Mutating a nanobody against a Brevibacillus NUDIX hydrolase

Target, a Brevibacillus NUDIX hydrolase (possibly just one domain): MELLHVNVAYVLLYDPDADKVLMVQNEEHWSLPGGKREAGELLCDAAKREAMEETGLSVQVGQIVHVSEKVIGREFATFVTFMGEIVGGELGTTDSEIQASGKALPKQKS

Starting nanobody (VHH): QVQLVESGGGLVQAGGSLRLSCAASGSDISSFPTGWYRQAPGKQRELVAAIIPFGFTVYADSVKGRFTLSRDNAKNTVYLQMNSLKPEDTAVYYCNVYDGESYWGQGTQVTVSS

A model of the two together, with the target as the first chain:
């Protein structure tokens, strides 16, 4: 049986003035705004669409900052996180947010 | 199969400290969001602290400055150092890994007496 390939896009929205990361609650867990790419959609566009749907914010996405993958059941999943910037909209969806409070740990490396 | 085993809970007086551990197998915690949630009787499970992509560590406002999340990638283990504990911190604490599915440990009880 062949695995179904799926791609998931997240966007990291960090407010350095507040030292907070925008997160959304999905059922029992909190995550970055994001979700599965739809057919015919670029991953960056999936990230923008999911951010609008989940938070009410328009975002621009920049560089990819994290990639991971996992086989989960019958799915070969690739998870891509973009750095993003809020460019419009108003936060007001019914999906709650947690503001991060603490500094990002530096990325190991390069 | 992902398995998470929490330890380190117990009974402590207000102002005290505890250190929780979560040992993971079947998933590499350095690749996926990993953290701690808690649930008090009659309440919803709430996020306490998590490491998310790009190395950010996030905390609930109620615990910031008192709790510290850390990770040992070589041991595939995440820790929650809880200082200045208050009675309202009393809850079952659950480790979580999210790799597209949520995996939870069995929970470890923390009870803070006044």

The site lies mostly on the target's strands. It includes a hydrophobic patch around Leu12, Tyr14 and Val21, the segment from Glu28 to Leu32, and the stretch from Val65 to Ile72 with nearby Phe79 and Thr81. Numbering runs sequentially along each chain, without an antibody scheme, and residues are the nanobody's unless labelled as the target's. All structures and outcomes here are computed predictions, not measurements.

1. The first candidate combines P33Q and T57I, and the modelled interface improves. In CDR1, Pro33 has no stable contact, whereas Gln33 hydrogen-bonds to the backbone of target Trp30. Position 57 in CDR2 makes no lasting contact with either side chain. The new bond is a plausible cause, though neither mutation is tested alone. Both carry forward in the best design so far.

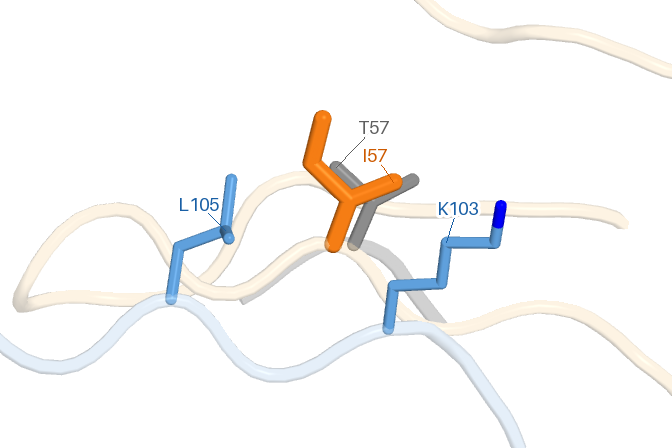
T57I near target Lys103 and Leu105, with the old side chain gray, the new one orange and target residues blue. These views use one predicted model apiece and draw its polar contacts as dashes; some don't hold up in repeat predictions, and the text doesn't count them.

2. With E101Y and S102R in CDR3, the modelled interface holds level. Tyr101 rests against target Ile72, as the glutamate does. Arg102 trades serine's hydrogen bond to target His29 for packing there, a salt bridge to target Glu27 and a bond to the backbone of target Asn26. These additions bring no net gain, and the pair is dropped.

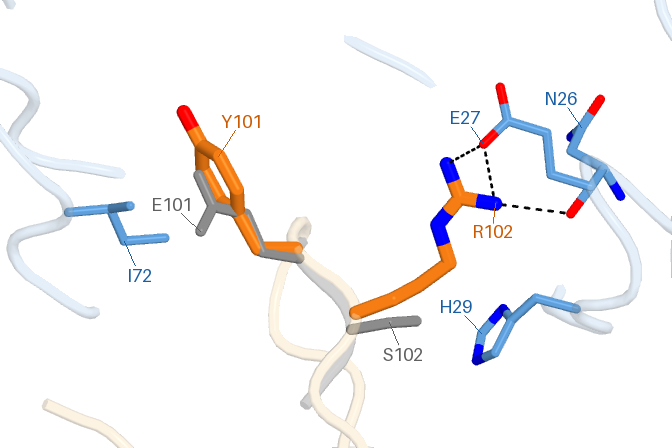
S102R and E101Y with target Asn26, Glu27, His29 and Ile72.

3. F32I plus F54L makes no appreciable difference. Ile32 gives up the ring's contacts with target Ser68, Lys70 and Phe79. In CDR2, Leu54 keeps target Val65 but loses target Leu12 and Met83. New polar contacts elsewhere, including a salt bridge from Glu101 to target Lys70, may compensate. Neither mutation is kept.

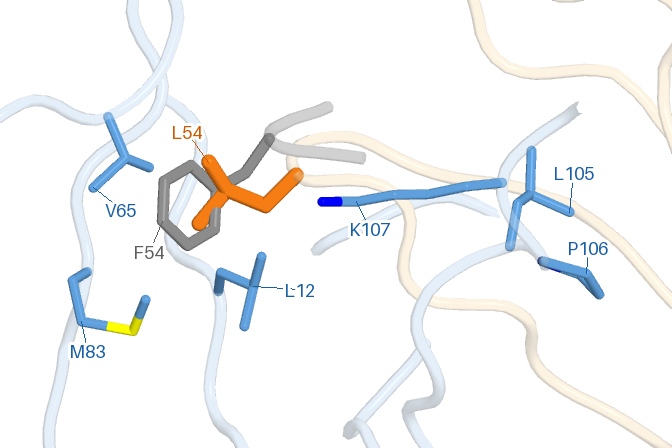
F54L near target Leu12, Val65 and Met83.

4. F56I and Y98N leave the modelled interface about where it was. Phe56 in CDR2 spans target Leu12, Tyr14 and Val21, while the smaller isoleucine reaches only target Leu12. In CDR3, Asn98 loses tyrosine's packing against target His29 and Ser31. The contacts don't explain why these losses are tolerated, and the best design so far stands.

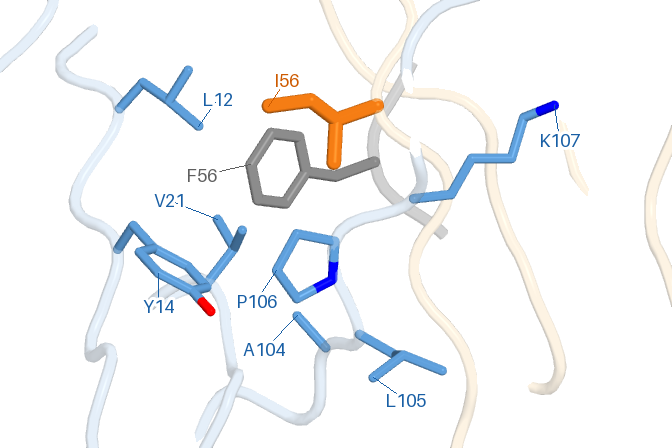
F56I beside target Leu12, Tyr14 and Val21.

5. After V58Y and G100P, the modelled interface deteriorates sharply. Val58 in CDR2 nestles against target Val21, Met23 and Ala100, but tyrosine lies against target Lys103 instead. Pro100 in CDR3 firms up glycine's faint contact with target Phe79, while Phe32, Ile52 and Pro53 each lose contacts. An oversized ring or a stiffened CDR3 could be responsible. Both are discarded.

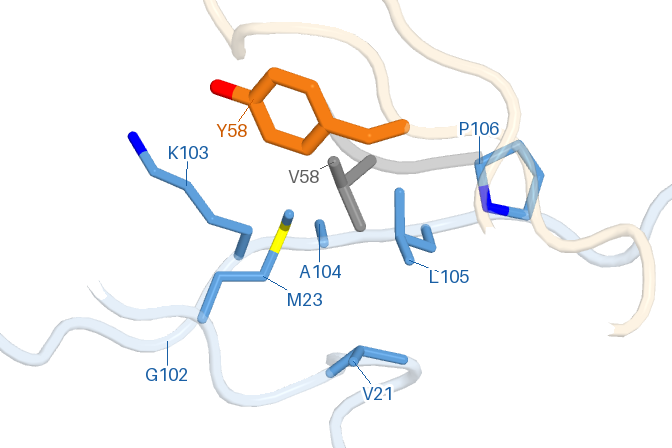
V58Y among target Val21, Met23 and Lys103.

6. Pairing V58F with E101L, the modelled interface deteriorates. Phe58 touches target Met23 and Gly102 but loses target Val21 and Ala100, and Ile52 lets go of target Val21 and Met23. Leu101 preserves the contact with target Ile72. Crowding at 58 seems the likelier problem, and it would not require tyrosine's hydroxyl. The candidate is set aside.

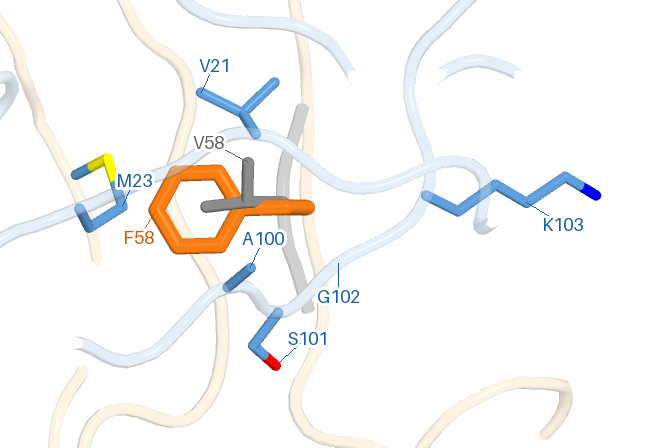
V58F with target Val21, Met23, Ala100 and Gly102.

7. The next candidate carries P53N and V58Y, and the modelled interface deteriorates markedly. Pro53 in CDR2 sits against target Leu32, His66 and Thr81. Asparagine keeps target His66 and hydrogen-bonds to target Thr81, but loses the leucine. Tyr58 finds no stable partner, the nanobody shifts, and Ile52 again leaves target Val21. This reinforces the suspicion about rings at 58, and neither mutation survives.

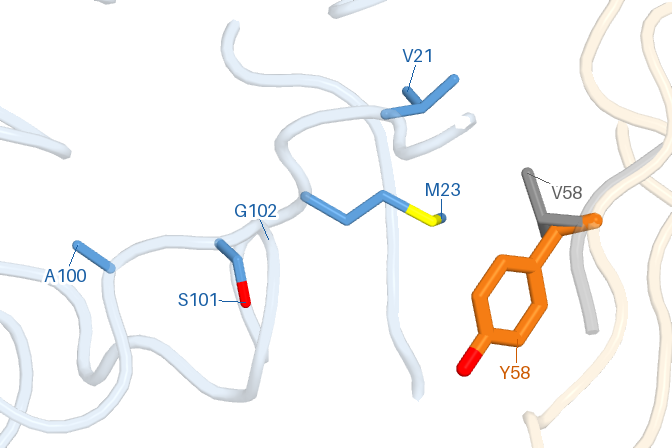
V58Y near target Val21, Met23 and Ala100.

8. Y59F with Y98M gives an essentially unchanged modelled interface. Position 59 in CDR2 only skims the target, at Ala100 and Ser101 before and at Lys103 after. Met98 retains target His29 but not target Ser31, so an aromatic ring appears optional here. Nothing is carried forward.

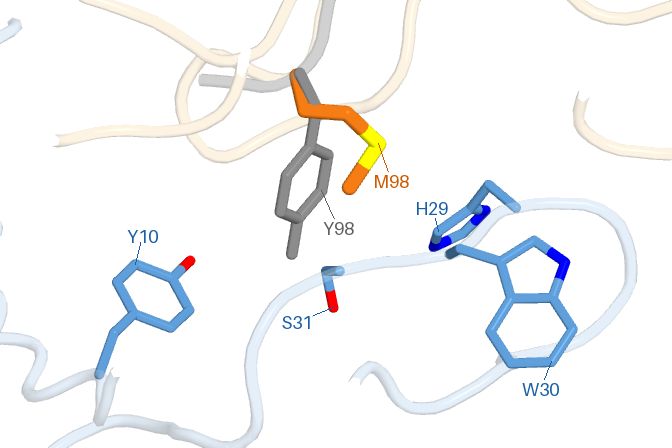
Y98M beside target Tyr10, His29, Trp30 and Ser31.

9. The modelled interface deteriorates with P53Y and F56L. Tyr53 keeps target His66, reaches target Tyr10 and hydrogen-bonds to target Thr81, but loses target Leu32. Leu56 retains only target Val21, and Ile52 loses target Val21 and Met23. Since the candidate with isoleucine at 56 holds level, replacing the compact proline may be the costlier change. Both are rejected.

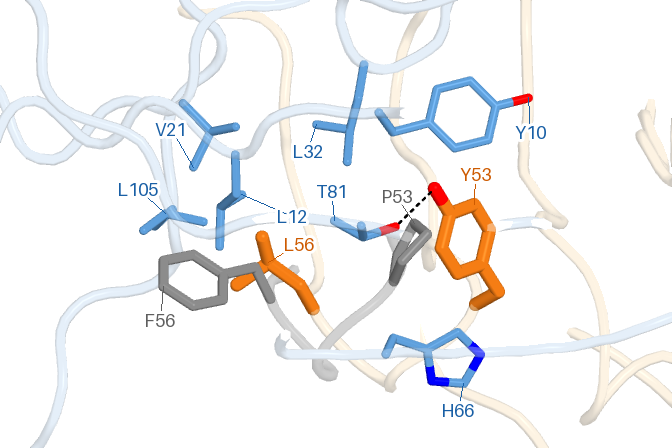
F56L and P53Y with target Tyr10, Leu12, Val21, Leu32, His66 and Thr81.

10. S31E and G100W produce no clear change. In CDR1, Ser31 lightly brushes target His66 and Ser68, while Glu31 bonds to target His66 through its backbone. Trp100 spreads across target Val8, Tyr10, Gly35, Lys36 and Phe79, far beyond glycine's reach. There is evidently room for it, but the extra contact brings no overall benefit and the pair is left behind.

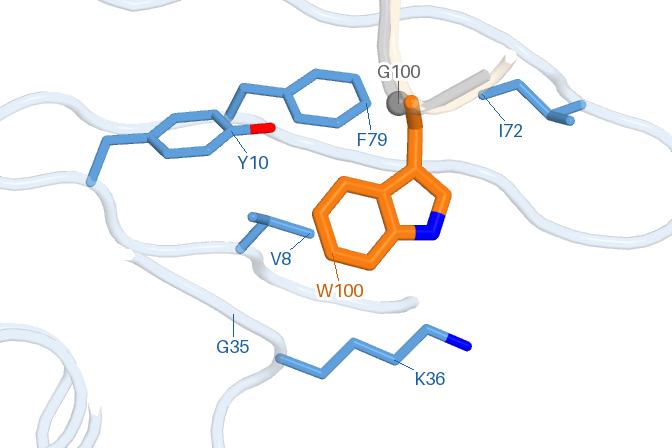
G100W against target Val8, Tyr10, Gly35, Lys36 and Phe79.

11. With S31F and Y98F, the modelled interface is again comparable. Phe31 makes the same backbone bond to target His66 as Glu31, which suggests the side chain matters little. Phe98 keeps tyrosine's contacts with target His29 and Ser31, so the hydroxyl looks dispensable. The best design so far remains.

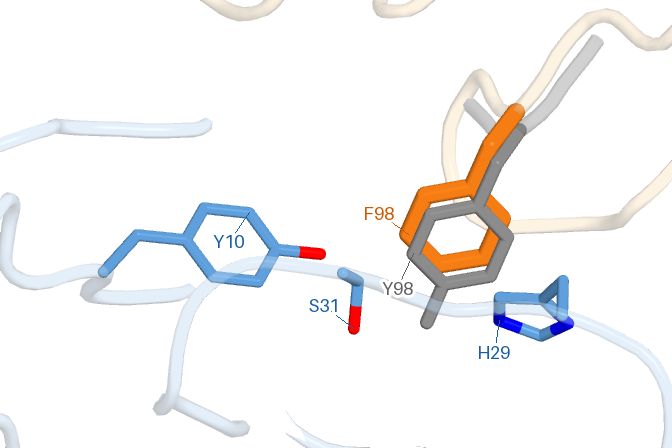
Y98F beside target Tyr10, His29 and Ser31.

12. S31Y together with E101N neither improves nor weakens the modelled interface. Despite its size, Tyr31 only grazes target His66 and Ser68, as serine does. Asn101 loosens the contact with target Ile72, and Val58 loses target Met23. Both mutated positions appear permissive, but neither change is adopted.

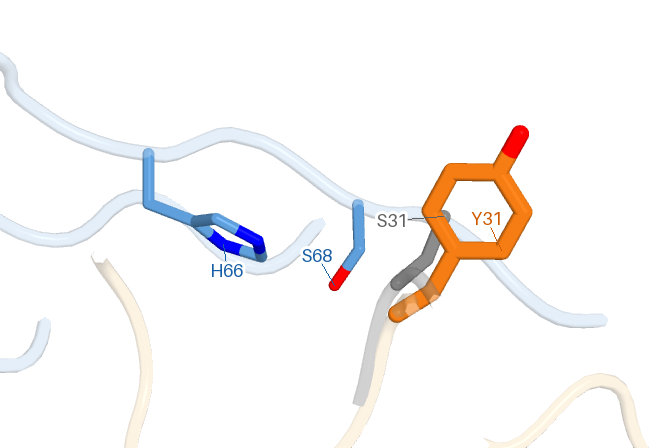
S31Y near target His66 and Ser68.

13. For F54M and Y103G, the outcome is a tie. The flexible, hydrophobic methionine reproduces phenylalanine's contacts with target Leu12, Val65 and Met83. Gly103 in CDR3 removes only tyrosine's marginal contact with target Lys70. Little changes at the interface, and the pair is not retained.

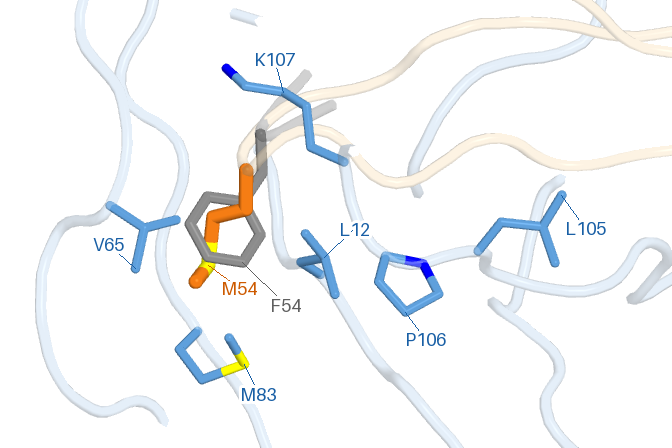
F54M against target Leu12, Val65 and Met83.

14. Y98I and E101Q also leave the modelled interface steady. Ile98 keeps target His29 and loses target Ser31, like methionine. Gln101 still lies against target Ile72, so this contact doesn't seem to need a charge. The best design so far is unchanged.

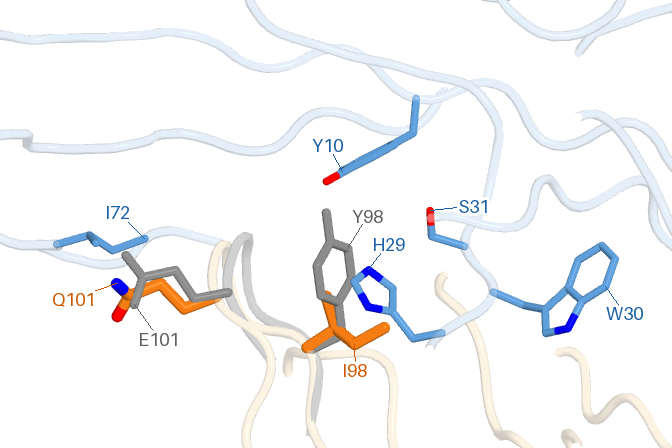
Y98I and E101Q with target His29, Ser31 and Ile72.

15. With F54G and Y103P, the modelled interface improves. Gly54 gives up phenylalanine's packing and merely brushes target Leu12, Val65, His66 and Lys107, while Pro103 has no stable contact. The gains come elsewhere: Ser31 bonds through its backbone to target His66, Leu47 meets target Met23, and Glu101 forms a salt bridge with target Lys70. Glycine's flexibility or proline's rigidity may help the loops settle, but their effects can't be separated. Both join the best design so far.

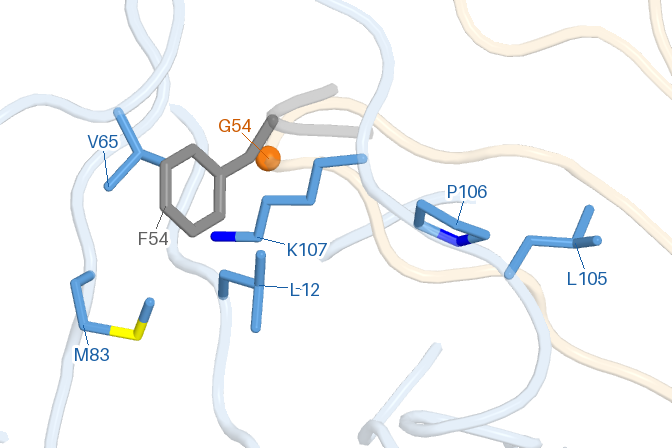
F54G near target Leu12, Val65, Met83 and Lys107.

16. Adding F32L and G55D makes the modelled interface deteriorate. Leu32 only grazes target Lys70, where phenylalanine covers target Ser68, Lys70 and Phe79. The nanobody's Ser31 also loses its backbone bonds to target His66 and Ser68. In CDR2, Asp55 contacts target Ala104 in place of glycine's light touch on target Lys107. Phe32 may help seat CDR1, although the earlier design tolerates F32I alongside F54L. Neither mutation is kept.

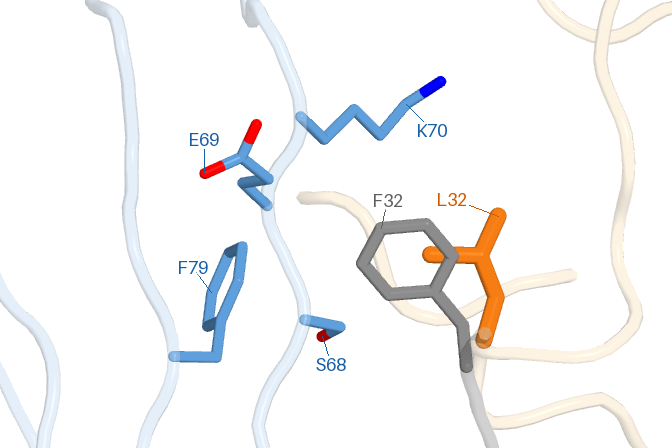
F32L beside target Ser68, Glu69, Lys70 and Phe79.

17. G55D with S102N has no noticeable effect on the modelled interface. Asp55 now forms a backbone-to-backbone hydrogen bond with target Leu105, and Asn102 preserves serine's packing and backbone bond to target His29. With Asp55 tolerated here, F32L becomes the likelier cause of the previous decline. This pair is not adopted either.

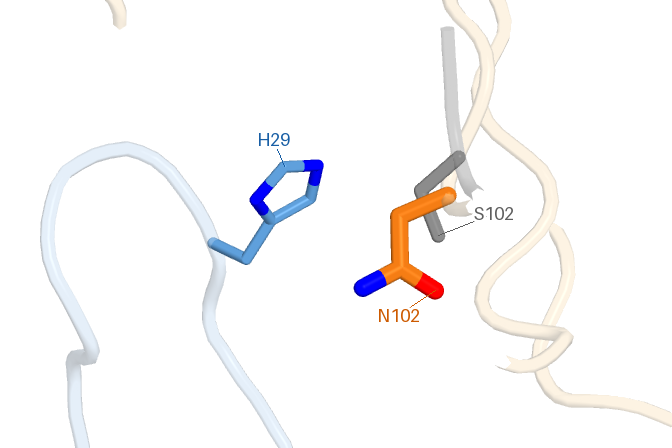
S102N next to target His29.

The best design overall is candidate 15, which carries P33Q, F54G, T57I and Y103P. Its modelled interface is greatly improved over the start and is predicted with confidence.

Final nanobody: QVQLVESGGGLVQAGGSLRLSCAASGSDISSFQTGWYRQAPGKQRELVAAIIPGGFIVYADSVKGRFTLSRDNAKNTVYLQMNSLKPEDTAVYYCNVYDGESPWGQGTQVTVSS

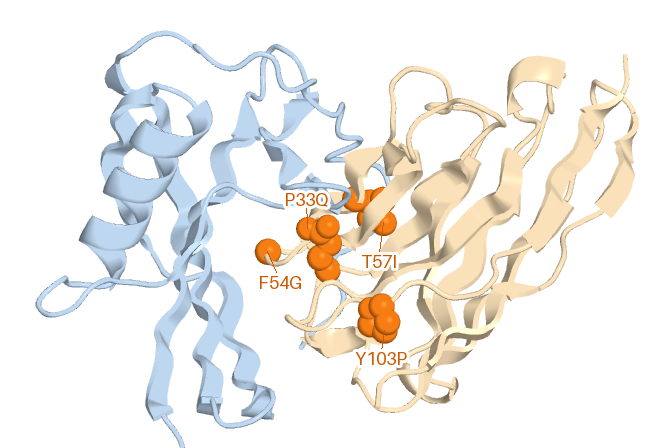
The final complex, with the target pale blue, the nanobody pale orange and side chains that differ from the start as orange spheres.

For this target, the predictions favor compact hydrophobic residues in CDR2: Ile52 and Val58 against target Val21, and Pro53 against target His66 and Thr81. Phe56 covers the neighbouring hydrophobic patch, though isoleucine is tolerated, and position 54 needs no large side chain. In CDR1 they favor Phe32 across target Ser68, Lys70 and Phe79, and a hydrogen-bonding Gln33 toward the backbone of target Trp30.

Around that core, framework Tyr37, Arg45, Leu47 and Trp104 engage target Glu28 to Trp30, and the acidic Asp99 and Glu101 pair with target Lys70. Of these residues only Glu101 is varied, and its charge appears optional before the last improvement. Positions 31, 98 and 102 also accept varied side chains.

The predictions argue most consistently against aromatic rings at 58, and more tentatively against replacing Pro53 or putting leucine at 32, all tested only in pairs. Extra contacts from large residues at 100 or 102 bring no predicted gain, so preserving the fit of CDR1 and CDR2 looks more useful than adding bulk.